Nanobody variants against a Photobacterium methyltransferase domain-containing protein

The binder, a nanobody, covers a helix, a loop and a strand on the surface of a methyltransferase domain-containing protein from Photobacterium. All structures and binding outcomes here are computed, not measured.

Target sequence: MATVDWLSSLSNQTILNPRSHLIEAHEYIGEHGERKVAVDCACGNGRDTLYLLEQGYHVYAFDNDRPRLKALSEHPLLGAHPNLDIQISSFADYKFPRANLINASACLFFCTPQDFNTLWGNISNSLKKNGIFCGHFLGKEALEPNEKLPILTHSQFELEQLLADYYIISWKKKQEYSANLTGKKRLWLIHTIIAMKK

Starting binder: QVQLVESGGGLVQAGGSLRLSCAASGFTVSSYLNAWYRQAPGKQRELVAAINSAGSTGYADFVKGRFTISRGNAKNTVYLQMNSLSVEDTAVYYCATPFLLDPDPTKRYWGQGTQVTVSS

A model of the two together, with the target as the first chain:
Amino acid sequence: MATVDWLSSLSNQTILNPRSHLIEAHEYIGEHGERKVAVDCACGNGRDTLYLLEQGYHVYAFDNDRPRLKALSEHPLLGAHPNLDIQISSFADYKFPRANLINASACLFFCTPQDFNTLWGNISNSLKKNGIFCGHFLGKEALEPNEKLPILTHSQFELEQLLADYYIISWKKKQEYSANLTGKKRLWLIHTIIAMKK
Amino acid sequence: QVQLVESGGGLVQAGGSLRLSCAASGFTVSSYLNAWYRQAPGKQRELVAAINSAGSTGYADFVKGRFTISRGNAKNTVYLQMNSLSVEDTAVYYCATPFLLDPDPTKRYWGQGTQVTVSS
Repeated sequence: MATVDWLSSLSNQTILNPRSHLIEAHEYIGEHGERKVAVDCACGNGRDTLYLLEQGYHVYAFDNDRPRLKALSEHPLLGAHPNLDIQISSFADYKFPRANLINASACLFFCTPQDFNTLWGNISNSLKKNGIFCGHFLGKEALEPNEKLPILTHSQFELEQLLADYYIISWKKKQEYSANLTGKKRLWLIHTIIAMKK
Repeated sequence: QVQLVESGGGLVQAGGSLRLSCAASGFTVSSYLNAWYRQAPGKQRELVAAINSAGSTGYADFVKGRFTISRGNAKNTVYLQMNSLSVEDTAVYYCATPFLLDPDPTKRYWGQGTQVTVSS
């Protein structure tokens, strides 16, 4: 079965089906007597936001792009939901609430290198014990030596260090040849990670 | 400063009608999505109806065609026309500020609410 080109789908903000790894990540969240909290990083038009609301989370959704957030805030299914908090924010400025689930799909590699360690610390410190991180990273394998891009990449070793305080639930890797992120065709290694905070 | 004032609640017999008003100041209602919510005793607050800046509307499933959301732009007010009321509609009804107002926090501000009580 041919799969949808993942990198080309990043620019298509009309897709409203939730990402499959988010669905999988949700299944590792146990039942709670109290309202579950999720953060949807770089939420865009709310594809993952809608799913999380349907699963009973109080959702904190942020993006730095006002037009995408305006579309979300005007959405008839989402824009008035009582358990949704929408905020315009950068990665650097966002104040993460304590959360059961943090979804950072298709977004972390747009963070600057200067801000990333602080962002990862904020994500990790905001997750409750046994909380779930799910998201994407890009491998350094697509870069030439000393090449600088506005796209943050990680080696396998660097990702293992980021996840030292986590149990790895799922770590999928996919290679995709694409020009969509930089304009130059590259063989990207896409890491899709689901991890539980220790 | 942003303010929301709900009015129009009261006691009504089952099958009756009420019209709720949410008068807004500090922002233009027609520029944003606006919504009515309700909270019955012992329950969580739930969406009743929404109208966006383009005039598209959405309703909770329990509304079943009985309620209509609208706005009066000259009065900067959002309305909820409630017909065929039943006891299950008894609740405090609220409006809330839209997301993405430019002032300090983008979090919601709620009005004080207006009580709707439906007698059998």

Numbering is sequential along each chain, not an antibody scheme, and CDR1 to CDR3 are the binder's variable loops. Each trial edits the parent sequence, meaning the best design so far.

Problem: Binder Phe99, in CDR3, rests against target Asp85 and Ile86. With Phe99 to Val, does the binder become less sticky?

Solution: Yes, it is predicted to be far less sticky. No reliable complex emerges, so contacts cannot explain the loss.

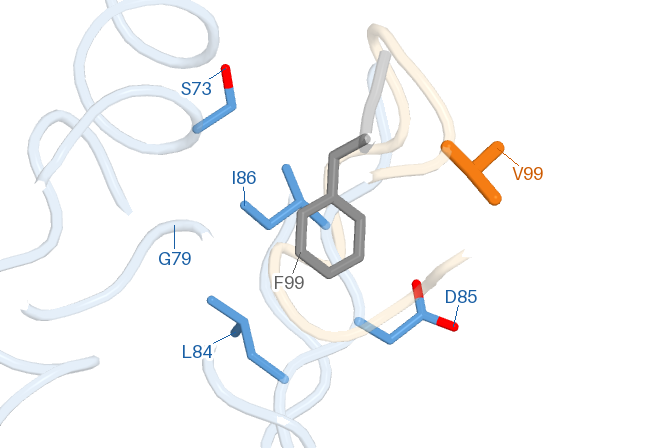
Phe99 to Val on the parent's pose, with the old side chain gray, the new orange, and target residues including Asp85 and Ile86 blue. Throughout, dashed lines are the polar contacts of just the one model drawn; only those that persist from model to model count as bonds in the text.

Problem: In CDR1, Leu33 lies against target Glu74 and Ala80, its backbone hydrogen-bonded to Glu74. Should I expect Leu33 to Arg to leave binding intact, or change it?

Solution: Expect a large change for the worse. The binder's placement becomes uncertain, perhaps because a long, charged side chain fits poorly where leucine packed.

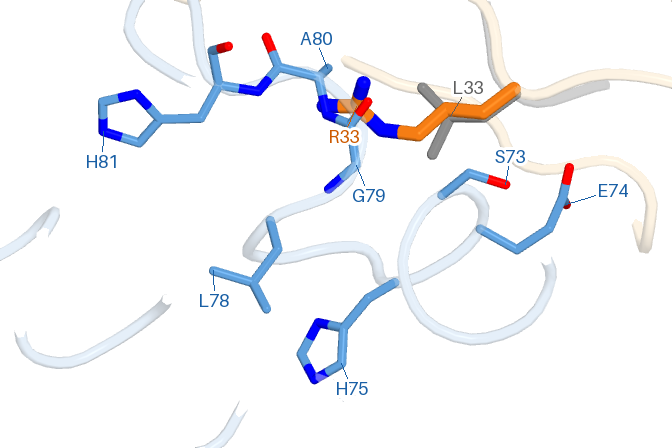
Leu33 to Arg on the parent's pose, near target Glu74, Gly79 and Ala80.

Problem: Lys107 in CDR3 has no steady target contact. Tell me whether Lys107 to Asp affects binding.

Solution: It seems to: predicted binding weakens greatly, with no dependable pose. Lost contacts cannot explain this, though the new negative charge might repel target Asp85.

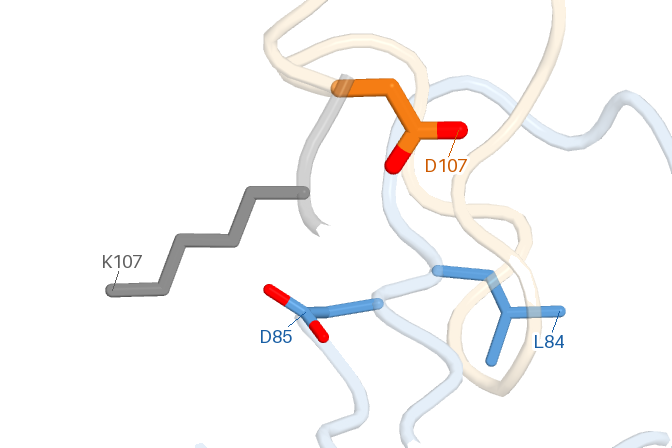
Lys107 to Asp on the parent's pose, near target Leu84 and Asp85.

Problem: Ser53 in CDR2 hydrogen-bonds to target Glu74 through both backbone and side chain. Does Ser53 to Glu make the binder less sticky?

Solution: Yes, far less in the prediction, which finds no convincing fit. The edit probably replaces a hydrogen bond with repulsion between two acids.

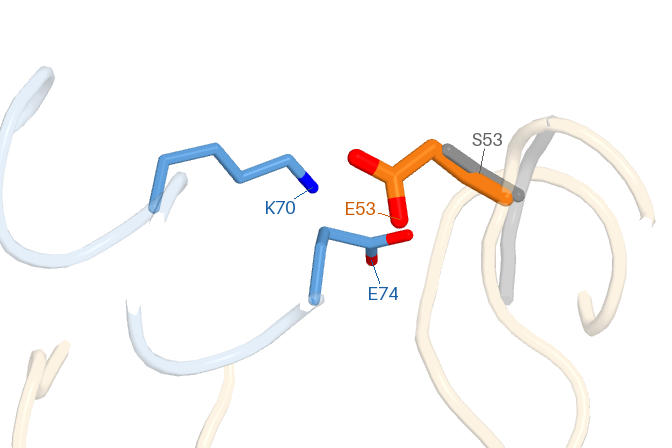
Ser53 to Glu on the parent's pose, near target Lys70 and Glu74.

Problem: Ala50 in CDR2 grazes target Ala80. Should I expect Ala50 to Asp to preserve binding, or change it?

Solution: Expect much worse binding, with no settled pose. Burying a charge against a nonpolar stretch of the target loop is likely costly.

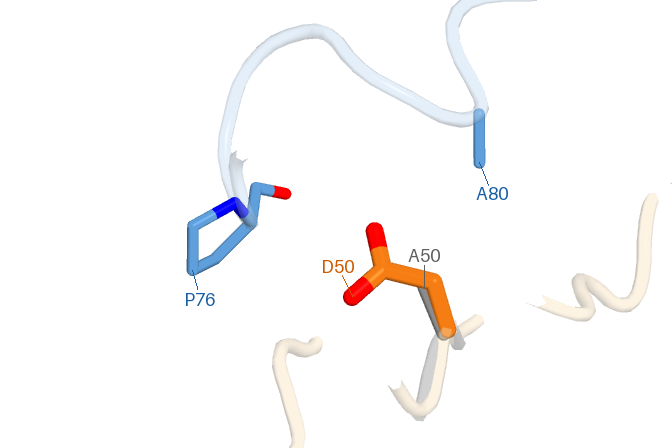
Ala50 to Asp on the parent's pose, near target Pro76 and Ala80.

Problem: Arg108 in CDR3 hydrogen-bonds to the backbone of target Gly79 and His81. Tell me whether Arg108 to Asn affects binding.

Solution: It seems to: modelled binding weakens sharply, and the complex is uncertain. Asparagine is probably too short to reach the same backbone oxygens.

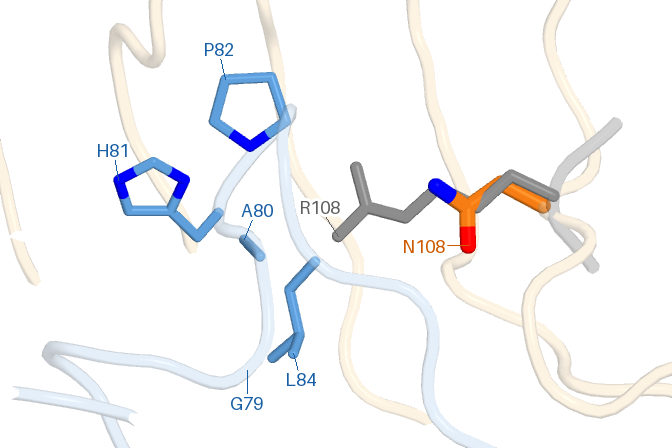
Arg108 to Asn on the parent's pose, near target Gly79 and His81.

Problem: The parent sequence still has Phe99 against target Asp85 and Ile86. With Phe99 to Ile, does the binder become less sticky?

Solution: No, it is predicted to become stickier, and Ile99 joins the parent sequence. It nestles against target Ser73, Gly79, Leu84 and Ile86. Its shape may suit this spot better than a ring, though that leaves the similar valine's result unexplained.

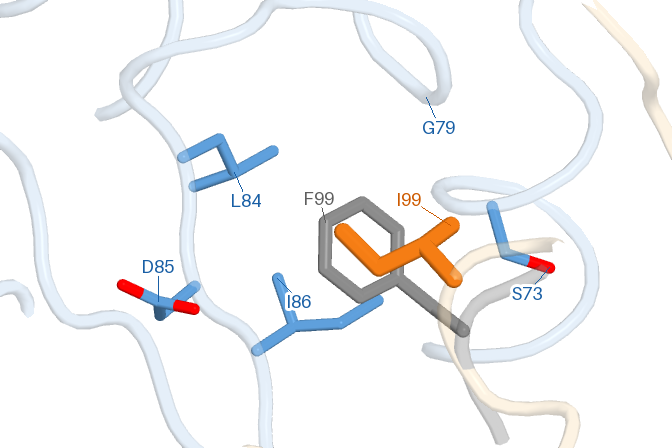
Phe99 to Ile, with target Ser73, Gly79, Leu84, Asp85 and Ile86.

Problem: In this parent sequence, Arg108 only brushes target Leu84. Should I expect Arg108 to Met to leave binding intact?

Solution: No, expect it to become far worse. The binder cannot be placed reliably. So light a contact hardly explains this, but methionine cannot form the hydrogen bonds that arginine made earlier.

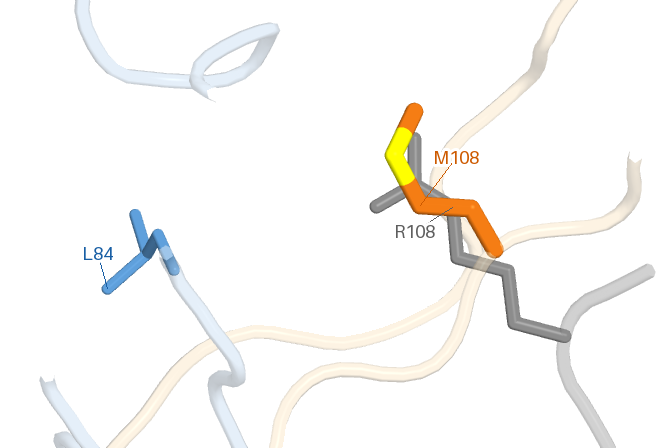
Arg108 to Met on the parent's pose, near target Leu84.

Problem: Binder Ile99 contacts target Ser73, Gly79, Leu84 and Ile86. Tell me whether Ile99 to Ala affects binding.

Solution: It doesn't appear to: predicted binding is about the same, and Ile99 stays. Alanine only skims target Ser73, Gly79 and Ile86, suggesting that close packing here is dispensable and that size alone cannot explain valine's result.

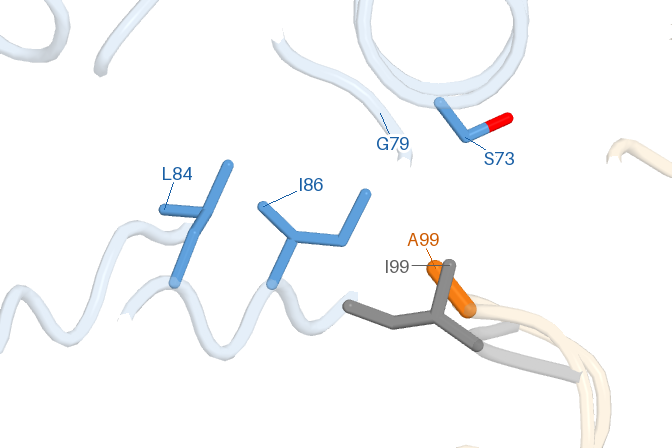
Ile99 to Ala, with target Ser73, Gly79, Leu84 and Ile86.

Problem: Asp104 in CDR3 makes no lasting target contact. Does Asp104 to Gly make the binder less sticky?

Solution: No, it is predicted to be far stickier, and Gly104 is carried forward. Glycine merely grazes target Gln87, but binder Asp102 gains a salt bridge to target Arg66 and packing against Ile88, while binder Thr106 adds a backbone-to-backbone hydrogen bond with target Ile86. Binder Ser31 and Leu33 lose their backbone hydrogen bonds, and Ile99 its packing against target Gly79. Glycine's flexibility probably lets CDR3 settle along the target strand.

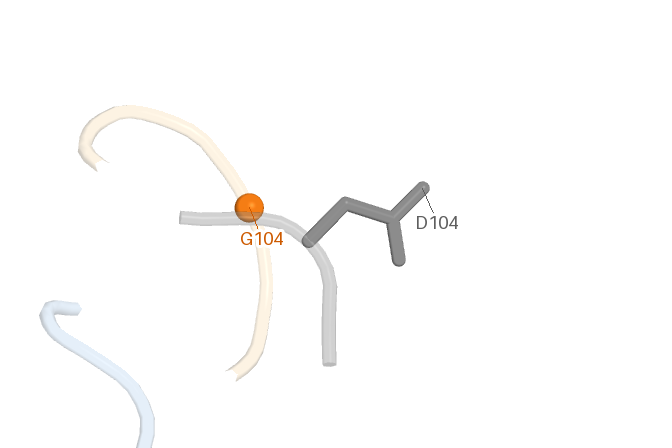
Asp104 to Gly, with no target residue close enough to draw.

Problem: Asp102 in CDR3 now pairs with target Arg66 and leans on Ile88. Should I expect Asp102 to Gln to preserve binding, or change it?

Solution: Expect a change for the worse. Glutamine scarcely reaches target Ile88, the pose shifts, and binder Leu100 loses packing, although the CDR1 hydrogen bonds return. Losing the salt bridge is the likely cause.

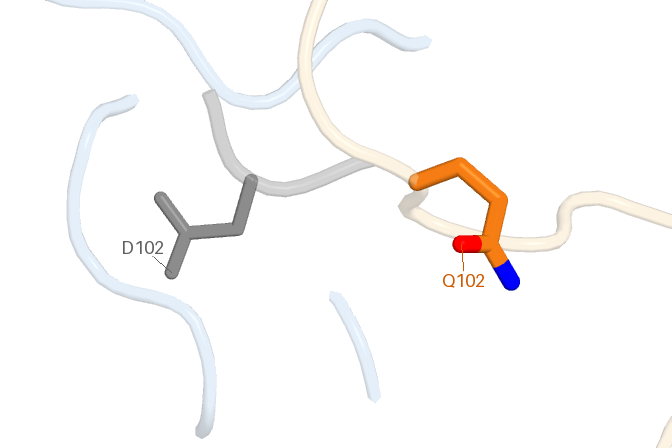
Asp102 to Gln, with the parent overlaid on the variant's pose.

Problem: Ser56 in CDR2 lightly touches target Pro76. Tell me whether Ser56 to Gly affects binding.

Solution: It seems to: computed binding weakens. The binder shifts, glycine brushes target Trp6, and binder Leu47, Ala50 and Asn52 lose packing against target Leu77, Pro76 and Glu74, respectively. Added flexibility may unsettle CDR2.

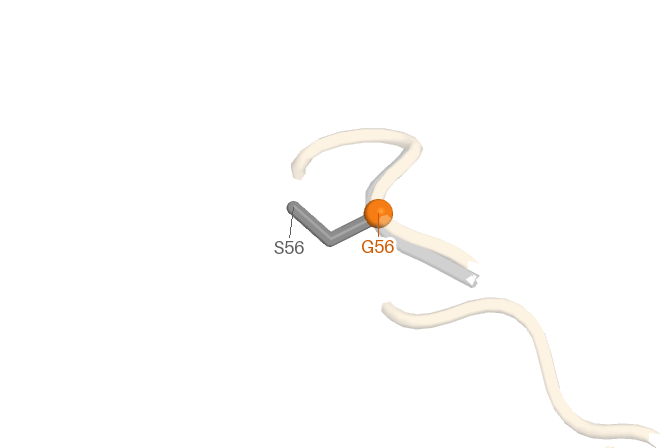
Ser56 to Gly, with the parent overlaid on the variant's pose.

Problem: Leu100 in CDR3 sits among target Leu69, Ser73, Ile86 and Ile88. With Leu100 to Phe, does the binder become less sticky?

Solution: Yes, it is predicted to be less sticky. The ring keeps the three hydrophobic partners but loses target Ser73. Leucine's branched shape probably fits better between helix and strand.

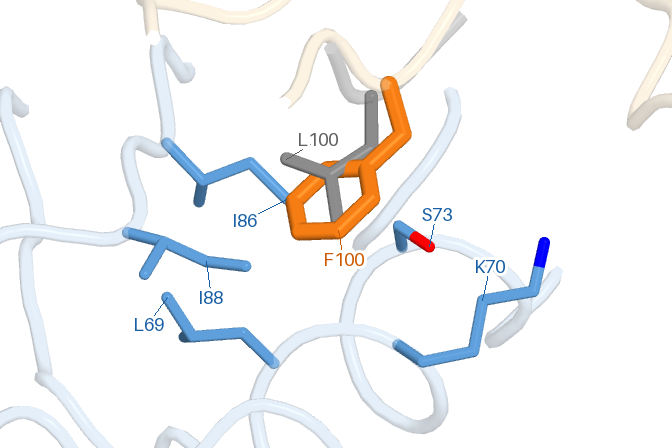
Leu100 to Phe, with target Leu69, Ser73, Ile86 and Ile88.

Problem: Ala35 in CDR1 just reaches target Ala80. Should I expect Ala35 to Phe to leave binding intact, or change it?

Solution: Expect a large change for the worse. The ring presses on target Gly79 and Ala80, and the binder shifts toward target Trp6 and Leu7. Binder Leu33 and Tyr37 lose packing against the target loop, suggesting that the added bulk pries them away.

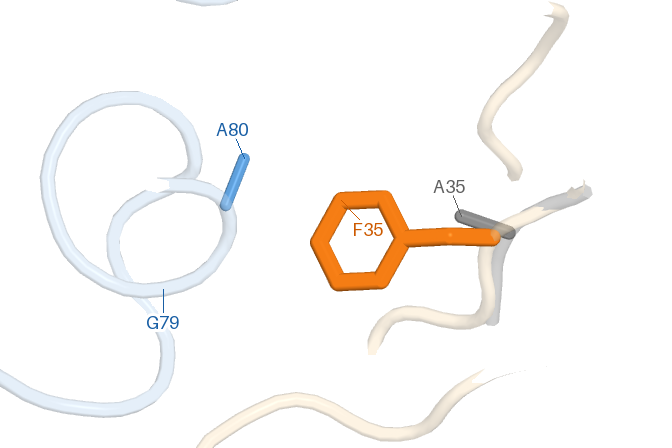
Ala35 to Phe on the variant's pose, near target Gly79 and Ala80.

Problem: Binder Asp102 still contacts target Arg66 and Ile88. Tell me whether Asp102 to Phe affects binding.

Solution: It seems to: predicted binding weakens. Phenylalanine finds no consistent partner. As with glutamine, the missing negative charge probably matters.

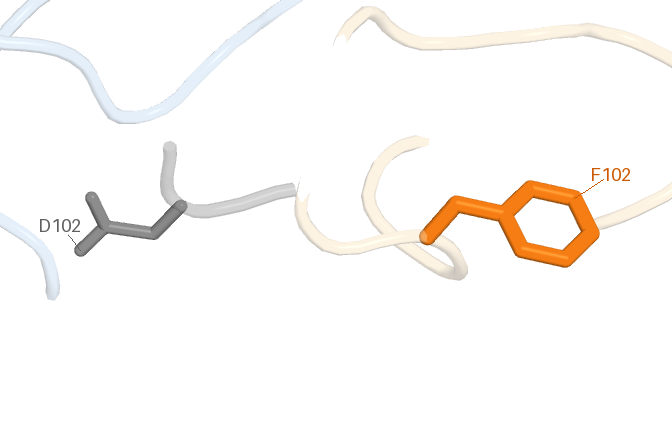
Asp102 to Phe, with the parent overlaid on the variant's pose.

Problem: Binder Arg108 now hydrogen-bonds to the backbone of target His81 and Leu84. Does Arg108 to Leu make the binder less sticky?

Solution: Yes, far less sticky in the model. Leucine makes no stable contact, the pose shifts, and binder Pro105 loses its packing against target Gln87. Arginine's combination of reach and hydrogen bonding seems hard to replace.

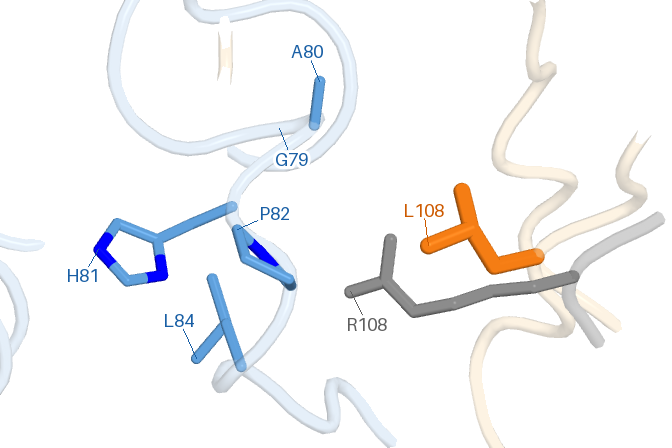
Arg108 to Leu, with target Gly79, His81 and Leu84.

Problem: Ser31 in CDR1 has no regular target contact in this parent sequence. Should I expect Ser31 to Asp to leave binding intact, or change it?

Solution: Expect it to stay roughly intact, and Ser31 is retained. Aspartate only grazes target Glu74, so its charge probably remains exposed to water.

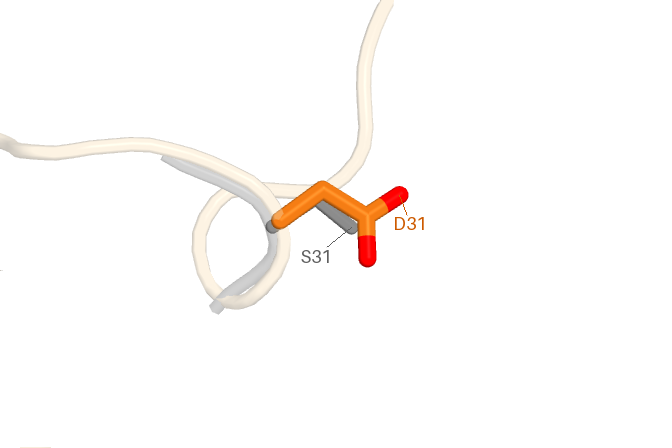
Ser31 to Asp, with no target residue close enough to draw.

Problem: Binder Leu100 still lies against target Leu69, Ser73, Ile86 and Ile88. Tell me whether Leu100 to Asp affects binding.

Solution: It seems to: predicted binding weakens greatly, leaving no trustworthy pose. This largely hydrophobic patch probably cannot compensate for stripping water from a charged group.

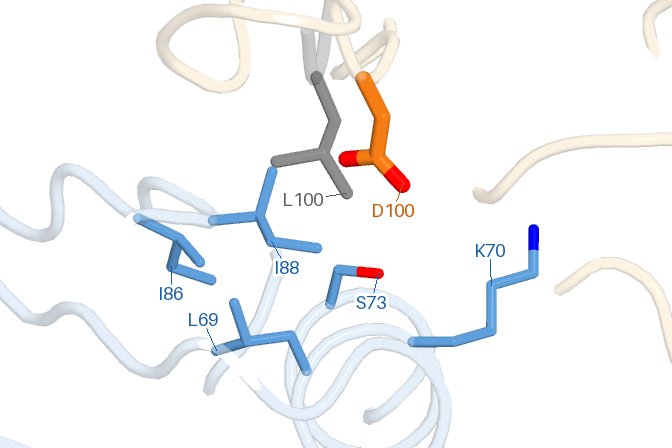
Leu100 to Asp on the parent's pose, near target Leu69, Ser73, Ile86 and Ile88.

The best design overall combines Phe99 to Ile with Asp104 to Gly. Its interface is confidently modelled, and its predicted binding is far better than the starting binder's.

Final binder: QVQLVESGGGLVQAGGSLRLSCAASGFTVSSYLNAWYRQAPGKQRELVAAINSAGSTGYADFVKGRFTISRGNAKNTVYLQMNSLSVEDTAVYYCATPILLDPGPTKRYWGQGTQVTVSS

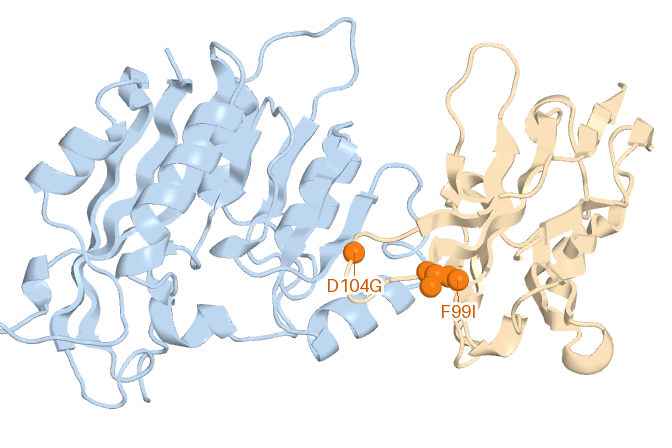
The final complex, with the target pale blue, the binder pale orange, and side chains that differ from the start as orange spheres.

The predictions favor a binder whose CDR3 bridges the target's helix and strand. They prefer an aliphatic Leu100 against target Leu69, Ile86 and Ile88, an acidic Asp102 opposite target Arg66, and a long hydrogen-bond donor, Arg108, reaching the target backbone. Flexible Gly104 appears to help binder Thr106 pair with target Ile86. At binder position 99, isoleucine and alanine both serve, phenylalanine does less well, and valine fares far worse.

Elsewhere they favor small side chains at binder positions 35 and 50, leucine at 33, and serine at 53 to hydrogen-bond with target Glu74. Binder Tyr37, Gln44 and Asn52 add hydrogen bonds to target Ala80, Arg35 and Glu74, respectively, though no trial tests them. On the binder, the predictions argue against acids at 50, 53, 100 and 107, arginine at 33, phenylalanine at 35, 100 and 102, and glycine at 56.